# Designing a nanobody against putative biofilm stress and motility protein A

The target is putative biofilm stress and motility protein A from Enterobacteriaceae, or possibly one domain of it.

Target sequence: MKSTTLLALVFFSTLSLSVQAAQQIDQEQAAQRQSVGVVSVSNQSGSLDDVVRALDSKATKAGASYFRIVSAGTPADSSHWRGSAEIYR

Starting nanobody: QVQLQESGGGLVQAGGSLRLSCAASGSISGTYELTWYRQAPGKQREWVATMSRSGYKIYASSVEGRFTLSRDNAKNTVYLQMNSLKPEDTAVYYCNLKRGGKKYWGQGTQVTVSS

Modelled complex:
């Protein structure tokens, strides 16, 4: 019994990772969505941009499509940030 | 070395508006993170709002919806538009510039909101 092998040359183009970074949204955009949790940082060094990246990473790892930063703070005598974000599908 | 100058403070009635400016001068190149703090008499200095180097803006919950940050890069100035002012907003407002791991402070501008 000969196995007939169909030679289909499928060029594998670059495979995109299925996981996309969560998108930051504002309160108006979040109003129509259901929150699925909260992510936070308690001692994030660096800048506000570092806080946003850290919260995005946590939201992405939690499987969220969107996040909205709902609280933050950097005390005047500190180089660190606190922050939290609601996450959404 | 960087110098910061706040301006735009004053006396205003509750419900009124003020626009604060924080002008940066000296050895500045590129963008910077700018934060507004405020300090009422007998209280600790409180975080108000931050504009990041990338232009992201975040506000303390007590001022969100009433205060708005903006920037004029040509003038190296960040503005804090303060609307719907309340007596609780009465404080000395300070700007703080963060770049390269260093922080720079202005001398503050007084905001007084009368009831």

The site on the target combines helical residues (Leu48, Asp49, Val52), a strand (Ile69 to Gly73) and loop residues (Gln24, Gly46, Ser47, Thr74 to Ala76, Ser78, Trp81). Numbering is sequential along each chain and follows no antibody scheme. Below, target residues are labelled as such, and all others belong to the nanobody.

At the start, CDR1 meets target Ser47 and Leu48, CDR2 covers the helix and part of the strand, and CDR3 reaches target Gly46 and Ser78. Framework residues lie along target Ala72 to Ala76. Every structure and binding effect here comes from computation rather than measurement.

## Design 1

What happens when CDR2 changes threonine 50 to serine, serine 52 to glycine, serine 54 to alanine and tyrosine 56 to asparagine?

Result: The combination is predicted to be very harmful, and the starting design remains the current lead. Originally, Ser52 and Ser54 hydrogen-bond to target Asp49, while Thr50 and Tyr56 help cover target Leu48. The variant cannot be placed reliably. Its smaller side chains probably give up both hydrogen bonding and nonpolar coverage.

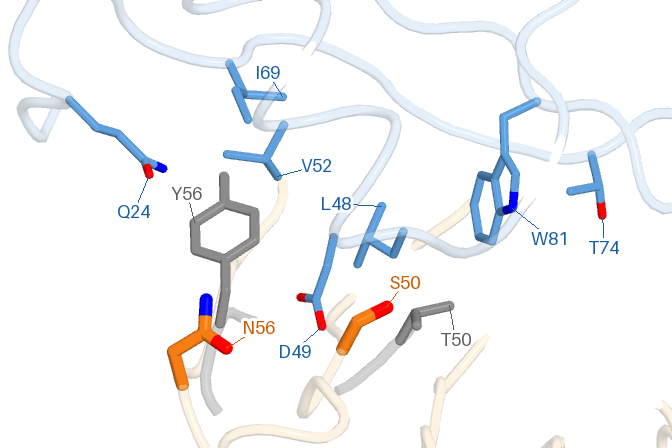
Tyrosine 56 to asparagine and threonine 50 to serine, with old side chains gray, new ones orange, and target residues including Leu48 and Trp81 blue. Each close-up shows one of several predicted models, with close polar atoms joined by dashes; the text counts only contacts that most of the models share.

## Design 2

How does the nanobody fare with glutamate 33 to serine, threonine 50 to serine, serine 54 to tyrosine and isoleucine 58 to methionine?

Result: This set is predicted to be strongly harmful. In the current lead, Glu33 hydrogen-bonds to the backbone of target Leu48, a residue that Thr50 and Ile58 also touch. No dependable binding arrangement emerges, so the responsible substitution cannot be identified.

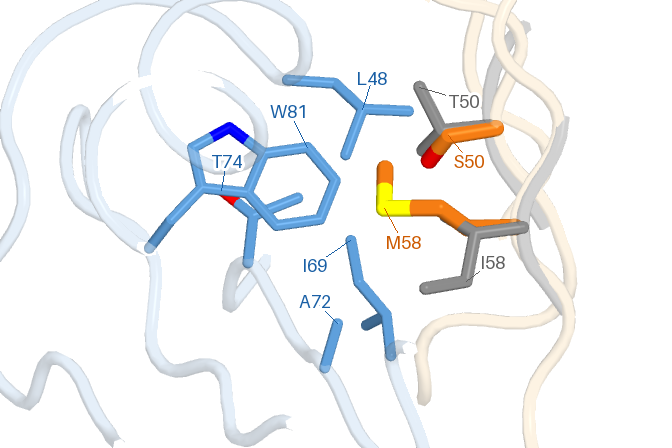
Isoleucine 58 to methionine and threonine 50 to serine, overlaid on the earlier pose near target Leu48, Ile69 and Trp81.

## Design 3

What follows from changing tyrosine 32 to aspartate and glutamate 33 to aspartate in CDR1?

Result: The pair is predicted to be helpful, and this design becomes the current lead. Asp32 grazes target Ser47, where tyrosine had no lasting contact. Asp33 keeps the backbone hydrogen bond to target Leu48 and now also rests against that residue. Trp47, Ile58 and Lys103 gain contacts too. The shorter acid may allow closer seating, though neither substitution is tested alone.

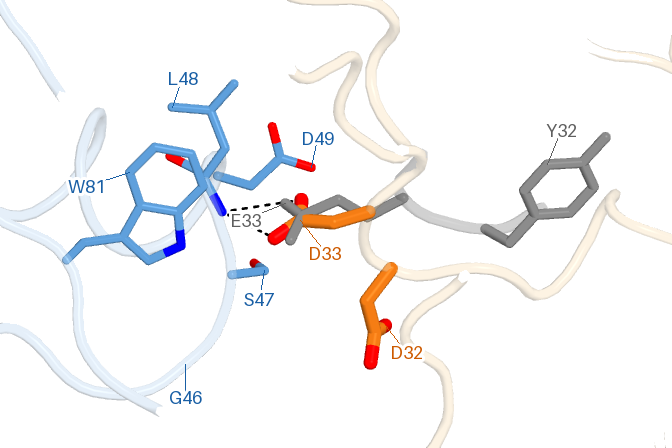
Glutamate 33 to aspartate and tyrosine 32 to aspartate beside target Ser47 and Leu48.

## Design 4

What is the effect of glycine 30 to serine, leucine 34 to valine, isoleucine 58 to valine and lysine 103 to histidine?

Result: Together they are predicted to be very harmful. CDR1 positions 30 and 34 make no consistent contact before or after. Val58 loses target Ala72 and Trp81, and His103 in CDR3 keeps a backbone hydrogen bond to target Ser78 but not to target Ala76. Framework Tyr37 and Arg45 also lose target Ala76, suggesting a looser fit along that loop.

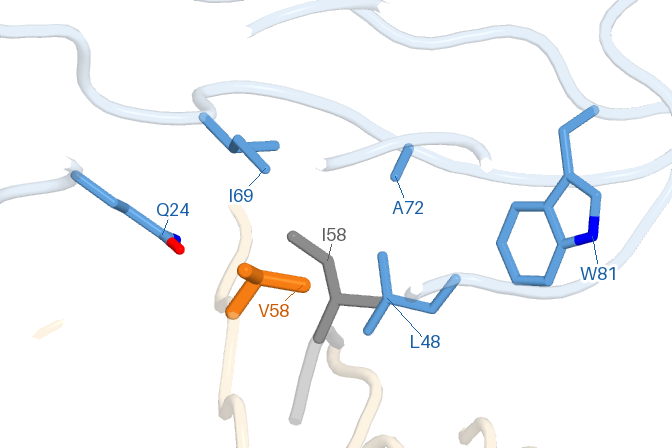
Isoleucine 58 to valine among target Leu48, Ile69, Ala72 and Trp81.

## Design 5

How do aspartate 32 to glutamate, serine 52 to aspartate, tyrosine 56 to phenylalanine and lysine 103 to histidine work together?

Result: The prediction is strongly harmful, with no trustworthy placement on the target. Ser52 had hydrogen-bonded to target Asp49, so an aspartate there may bring like charges together. Replacing Lys103 also puts its backbone hydrogen bonds at risk.

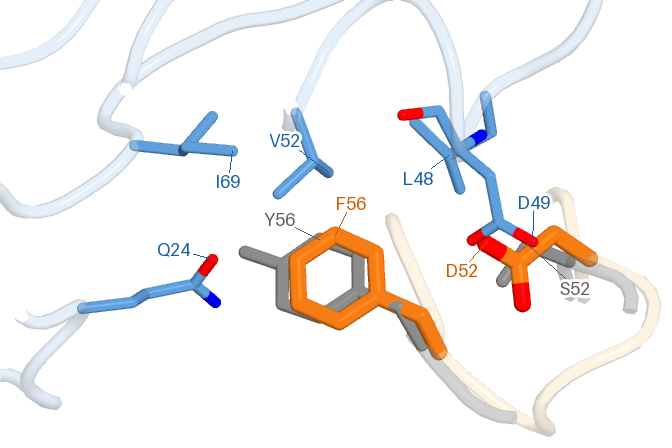
Tyrosine 56 to phenylalanine and serine 52 to aspartate, overlaid on the earlier pose near target Leu48, Asp49 and Val52.

## Design 6

What comes of aspartate 32 to asparagine, aspartate 33 to leucine, serine 52 to asparagine and tyrosine 56 to methionine?

Result: These substitutions are predicted to be very harmful. The nanobody adopts a different pose, in which positions 33, 52 and 56 all leave target Leu48 and Met56 lies against target Gln24 and Ile25. A leucine side chain cannot hydrogen-bond as aspartate can, so losing an anchor at position 33 is one possible cause.

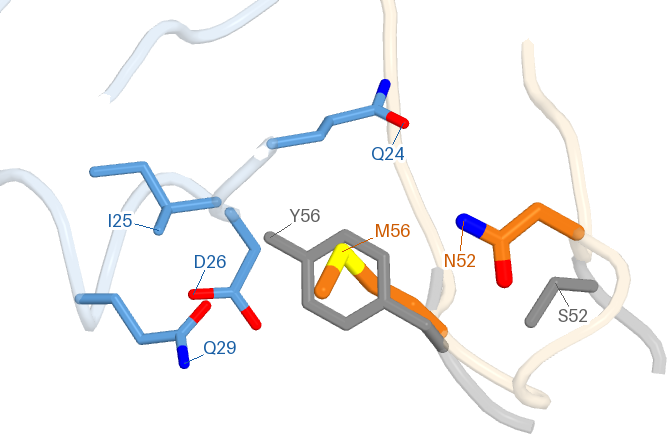
Tyrosine 56 to methionine and serine 52 to asparagine near target Gln24 and Ile25, with the old binder overlaid on the new pose.

## Design 7

What if the substitutions are aspartate 32 to phenylalanine and serine 52 to glycine?

Result: The pair is predicted to be severely harmful, leaving the complex uncertain. Asp32 had only brushed target Ser47, whereas Ser52 engaged target Leu48 and Asp49. Glycine removes the hydroxyl and may loosen CDR2, although the bulky phenylalanine could also contribute.

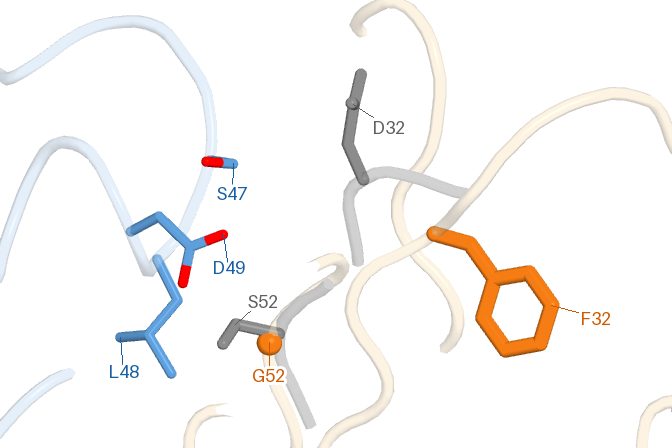
Serine 52 to glycine and aspartate 32 to phenylalanine by target Ser47, Leu48 and Asp49.

## Design 8

What does isoleucine 58 to valine do on its own?

Result: It is predicted to be helpful and joins the current lead. The smaller CDR2 side chain keeps target Leu48, Ala72 and Trp81 while giving up target Ile69. These contacts do not explain the gain, but the outcome suggests that design 4 suffered from its other substitutions or their combination with this one.

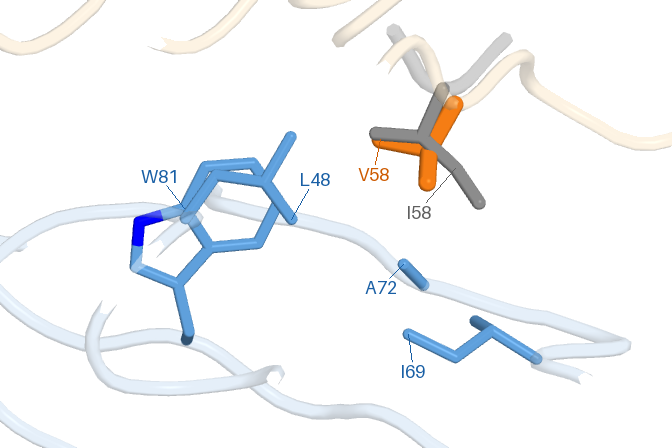
Isoleucine 58 to valine facing target Leu48, Ile69, Ala72 and Trp81.

## Design 9

How does lysine 98 to phenylalanine in CDR3 affect the design?

Result: The substitution is predicted to be harmless but essentially neutral, so the current lead keeps lysine. A hydrogen bond to the backbone of target Gly46 gives way to ring contact with target Gly46 and Ser47, and Asp33 gains packing against target Leu48. The exchange appears to be roughly even.

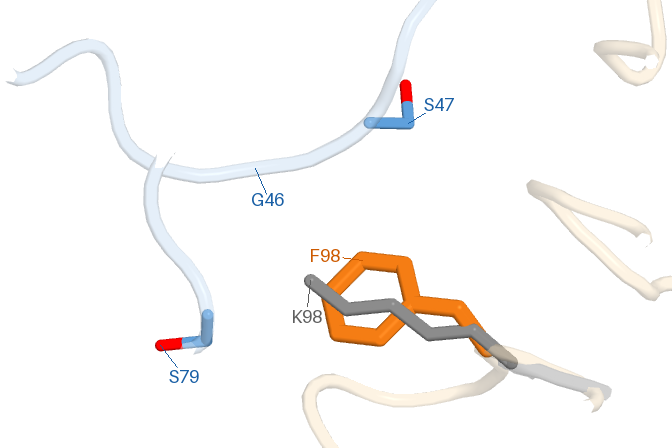
Lysine 98 to phenylalanine next to target Gly46, Ser47 and Ser79.

## Design 10

What happens with serine 52 to phenylalanine and serine 54 to arginine?

Result: A very harmful effect is predicted. Both CDR2 serines had hydrogen-bonded to target Asp49, and the variant finds no convincing pose. Large side chains plausibly crowd a turn that sits close to the target's helix, even though arginine complements the acid's charge.

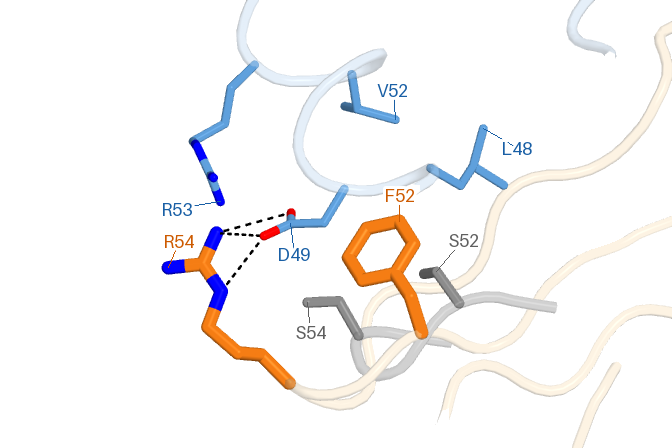
Serine 52 to phenylalanine and serine 54 to arginine near target Asp49, Val52 and Arg53.

## Design 11

What is the effect of serine 52 to asparagine, tyrosine 56 to phenylalanine, valine 58 to isoleucine and lysine 98 to phenylalanine?

Result: The set is predicted to be helpful, and all four substitutions pass into the current lead. Asn52 preserves the contact with target Leu48 and the hydrogen bond to target Asp49, although Ser54 stops bonding to that acid. Phe56 trades target Gln24 for target Ile69, Ile58 loses target Trp81, and Phe98 lies against target Gly46 and Ser47.

Elsewhere, Asp33 gains packing against target Leu48, and Lys103 gains a bond to the backbone of target Pro75. Better nonpolar matching may underlie the improvement, but no single substitution can take the credit.

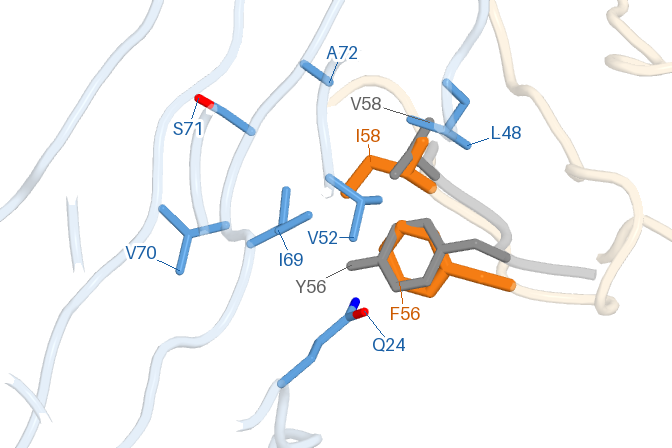
Tyrosine 56 to phenylalanine and valine 58 to isoleucine beside target Leu48, Val52, Ile69 and Ala72.

## Design 12

What does lysine 103 to glutamine do on its own?

Result: This CDR3 substitution is predicted to be very harmful. Lysine's hydrogen bonds to the backbone of target Pro75 and Ser78 disappear, and glutamine simply touches target Asp77. Tyr37 also loses packing against target Thr74, as does Trp105 against target Ala76. Lysine's long, charged side chain may hold this loop against the framework.

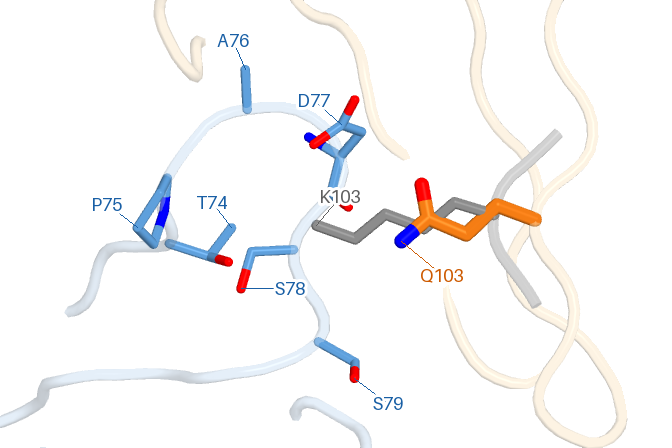
Lysine 103 to glutamine along the target loop from Thr74 to Ser79.

## Design 13

How does the design fare with isoleucine 58 to leucine and phenylalanine 98 to leucine?

Result: The pair is predicted to be harmful. Leu58 keeps target Leu48 but swaps target Ala72 for target Ile69, while Leu98 no longer reaches target Gly46. Lys103 also loses its bond to target Pro75. Since both positions remain hydrophobic, shape probably matters at one or both.

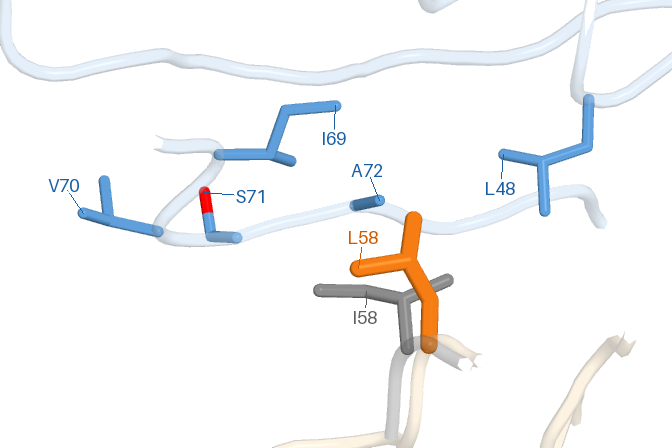
Isoleucine 58 to leucine near target Leu48, Ile69 and Ala72.

## Design 14

What follows from asparagine 52 to serine, phenylalanine 56 to arginine, arginine 99 to leucine and lysine 103 to glutamine?

Result: Taken together, they are predicted to be strongly harmful. Arg56 forms a salt bridge with target Asp49 and a hydrogen bond to target Gln24, but leaves target Leu48 and Ile69. Ser52 and Gln103 keep their predecessors' contacts, and position 99 stays out of steady contact. The pose shifts, costing Tyr37 and Trp47 some packing along the target loop. The new polar bonds apparently do not compensate.

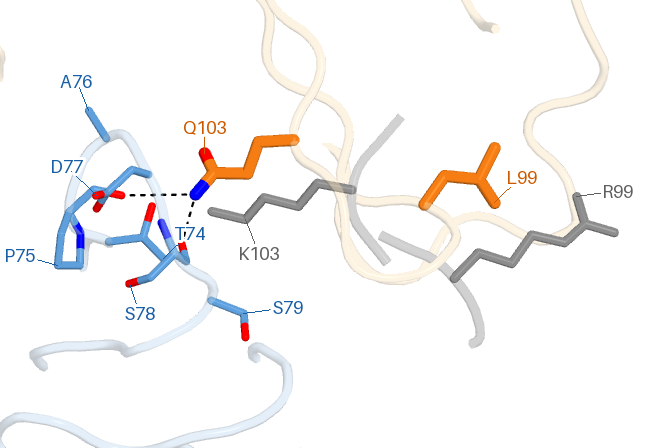
Lysine 103 to glutamine and arginine 99 to leucine, with target Thr74 to Ser79.

## Design 15

What comes of asparagine 52 to serine, phenylalanine 56 to tyrosine, isoleucine 58 to valine and lysine 103 to arginine?

Result: This design is predicted to be very harmful relative to the current lead. Ser52 and Val58 keep the existing contacts, while Tyr56 exchanges target Leu48 and Ile69 for target Gln24. Arg103 loses the backbone hydrogen bonds and only skims target Ser78 and Ser79. These CDR2 residues all served in design 8, so arginine is the likeliest cause, suggesting that positive charge alone is insufficient.

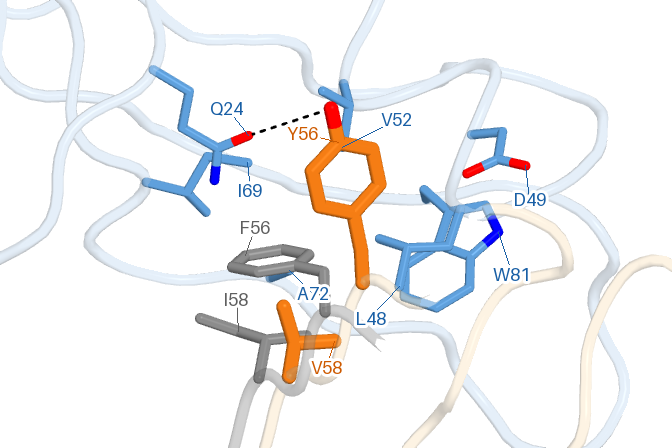
Phenylalanine 56 to tyrosine and isoleucine 58 to valine near target Gln24, Leu48, Val52 and Ala72.

## Design 16

What happens with phenylalanine 56 to arginine, isoleucine 58 to valine, glycine 101 to serine and lysine 103 to glutamine?

Result: The predicted effect is harmful. Arg56 bonds to target Asp49 and Gln24 but loses target Ile69, which Val58 picks up in place of target Ala72. Ser101 brushes target Ser79, and Gln103 bonds to target Thr74 and Ser78. The pose shifts, and Tyr37 and Arg45 lose target Ala76, which may outweigh the added polar contacts.

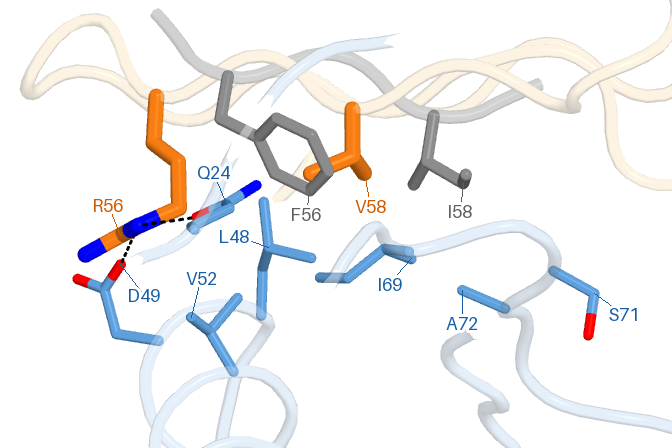
Phenylalanine 56 to arginine and isoleucine 58 to valine around target Gln24, Leu48, Asp49 and Ile69.

## Design 17

What if CDR3 changes phenylalanine 98 to arginine and lysine 103 to asparagine?

Result: The combination is predicted to be severely harmful. Arg98 keeps target Ser47 but loses target Gly46, and Asn103 makes no lasting contact, probably because it is too short. Tyr37 and Trp105 lose the same packing as in design 12.

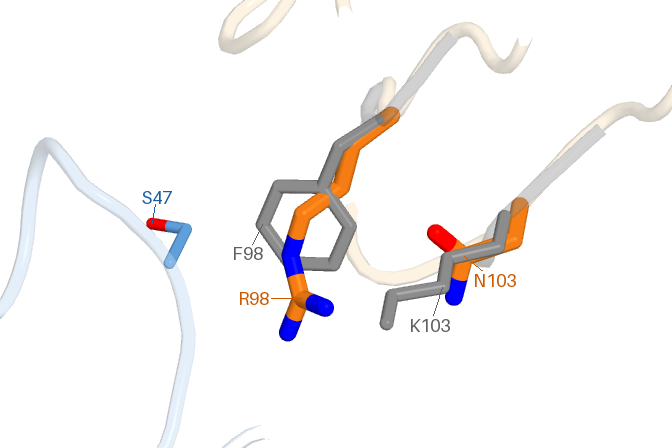
Phenylalanine 98 to arginine and lysine 103 to asparagine with target Ser47, the old binder overlaid on the new pose.

## Design 18

How does threonine 50 to histidine affect the design?

Result: Histidine is predicted to be very harmful here. Thr50 nestles against target Leu48 and Trp81, and the variant yields no reliable complex. The larger, polar ring probably fits poorly in this hydrophobic space.

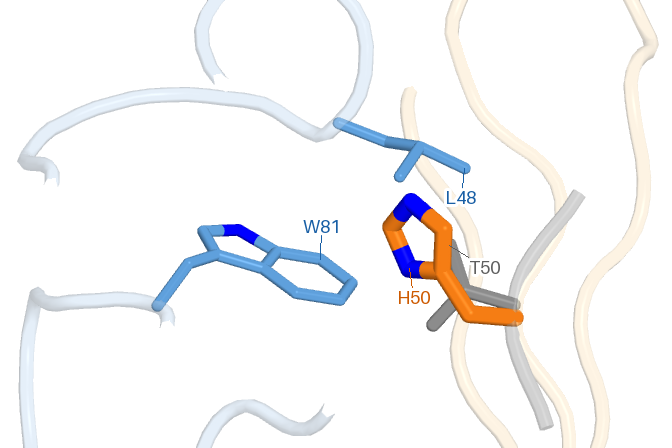
Threonine 50 to histidine, overlaid on the earlier pose beside target Leu48 and Trp81.

## Design 19

What does asparagine 52 to aspartate do on its own?

Result: It is predicted to be strongly harmful, with no well-defined pose. Asparagine can donate a hydrogen bond to target Asp49, whereas the similarly sized aspartate lacks that donor and carries a negative charge. Repulsion is a likely explanation, consistent with design 5.

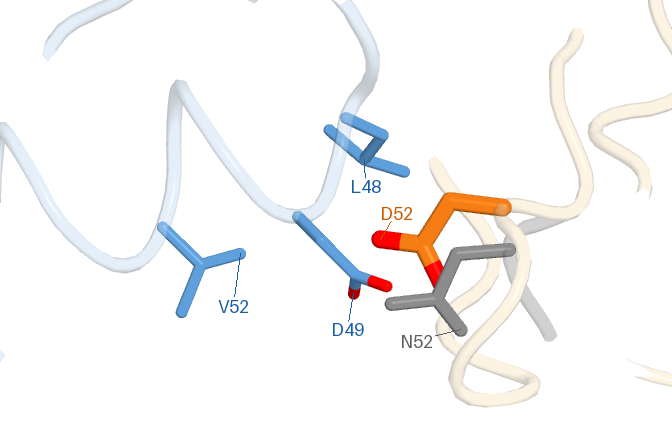
Asparagine 52 to aspartate, overlaid on the earlier pose near target Leu48, Asp49 and Val52.

## The final design

Design 11 is the best overall, with a confidently modelled interface and a large predicted improvement over the start. It carries tyrosine 32 to aspartate, glutamate 33 to aspartate, serine 52 to asparagine, tyrosine 56 to phenylalanine and lysine 98 to phenylalanine. Position 58 is back to its original isoleucine.

Final sequence: QVQLQESGGGLVQAGGSLRLSCAASGSISGTDDLTWYRQAPGKQREWVATMNRSGFKIYASSVEGRFTLSRDNAKNTVYLQMNSLKPEDTAVYYCNLFRGGKKYWGQGTQVTVSS

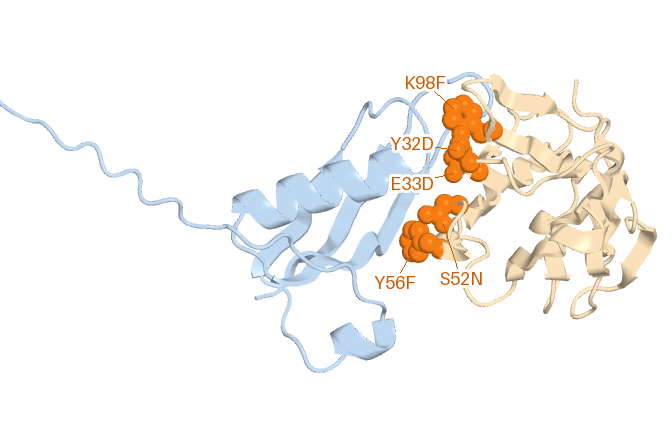
The whole final complex, with the target pale blue, the binder pale orange and side chains that differ from the start as orange spheres.

## What this target wants from a binder

The predictions favor close, largely nonpolar coverage of target Leu48 and its neighbors: compact threonine at position 50, an aromatic ring at 56, and isoleucine or valine at 58. Beside that patch they favor short polar side chains, with aspartate at 33 bonding to the target backbone and serine or asparagine at 52 donating a hydrogen bond to target Asp49. Position 98 accepts either lysine or phenylalanine.

Along the target loop from Thr74 to Ser78, they favor Lys103 bonding to the backbone, supported by framework Tyr37, Arg45, Trp47 and Trp105. Every design that replaces this lysine is predicted to fare worse.

The clearest things to avoid, each tested alone, are histidine at 50, aspartate at 52 and glutamine at 103. Glycine or phenylalanine at 52 and arginine at 56 also look unfavorable, though that evidence comes only from combined substitutions.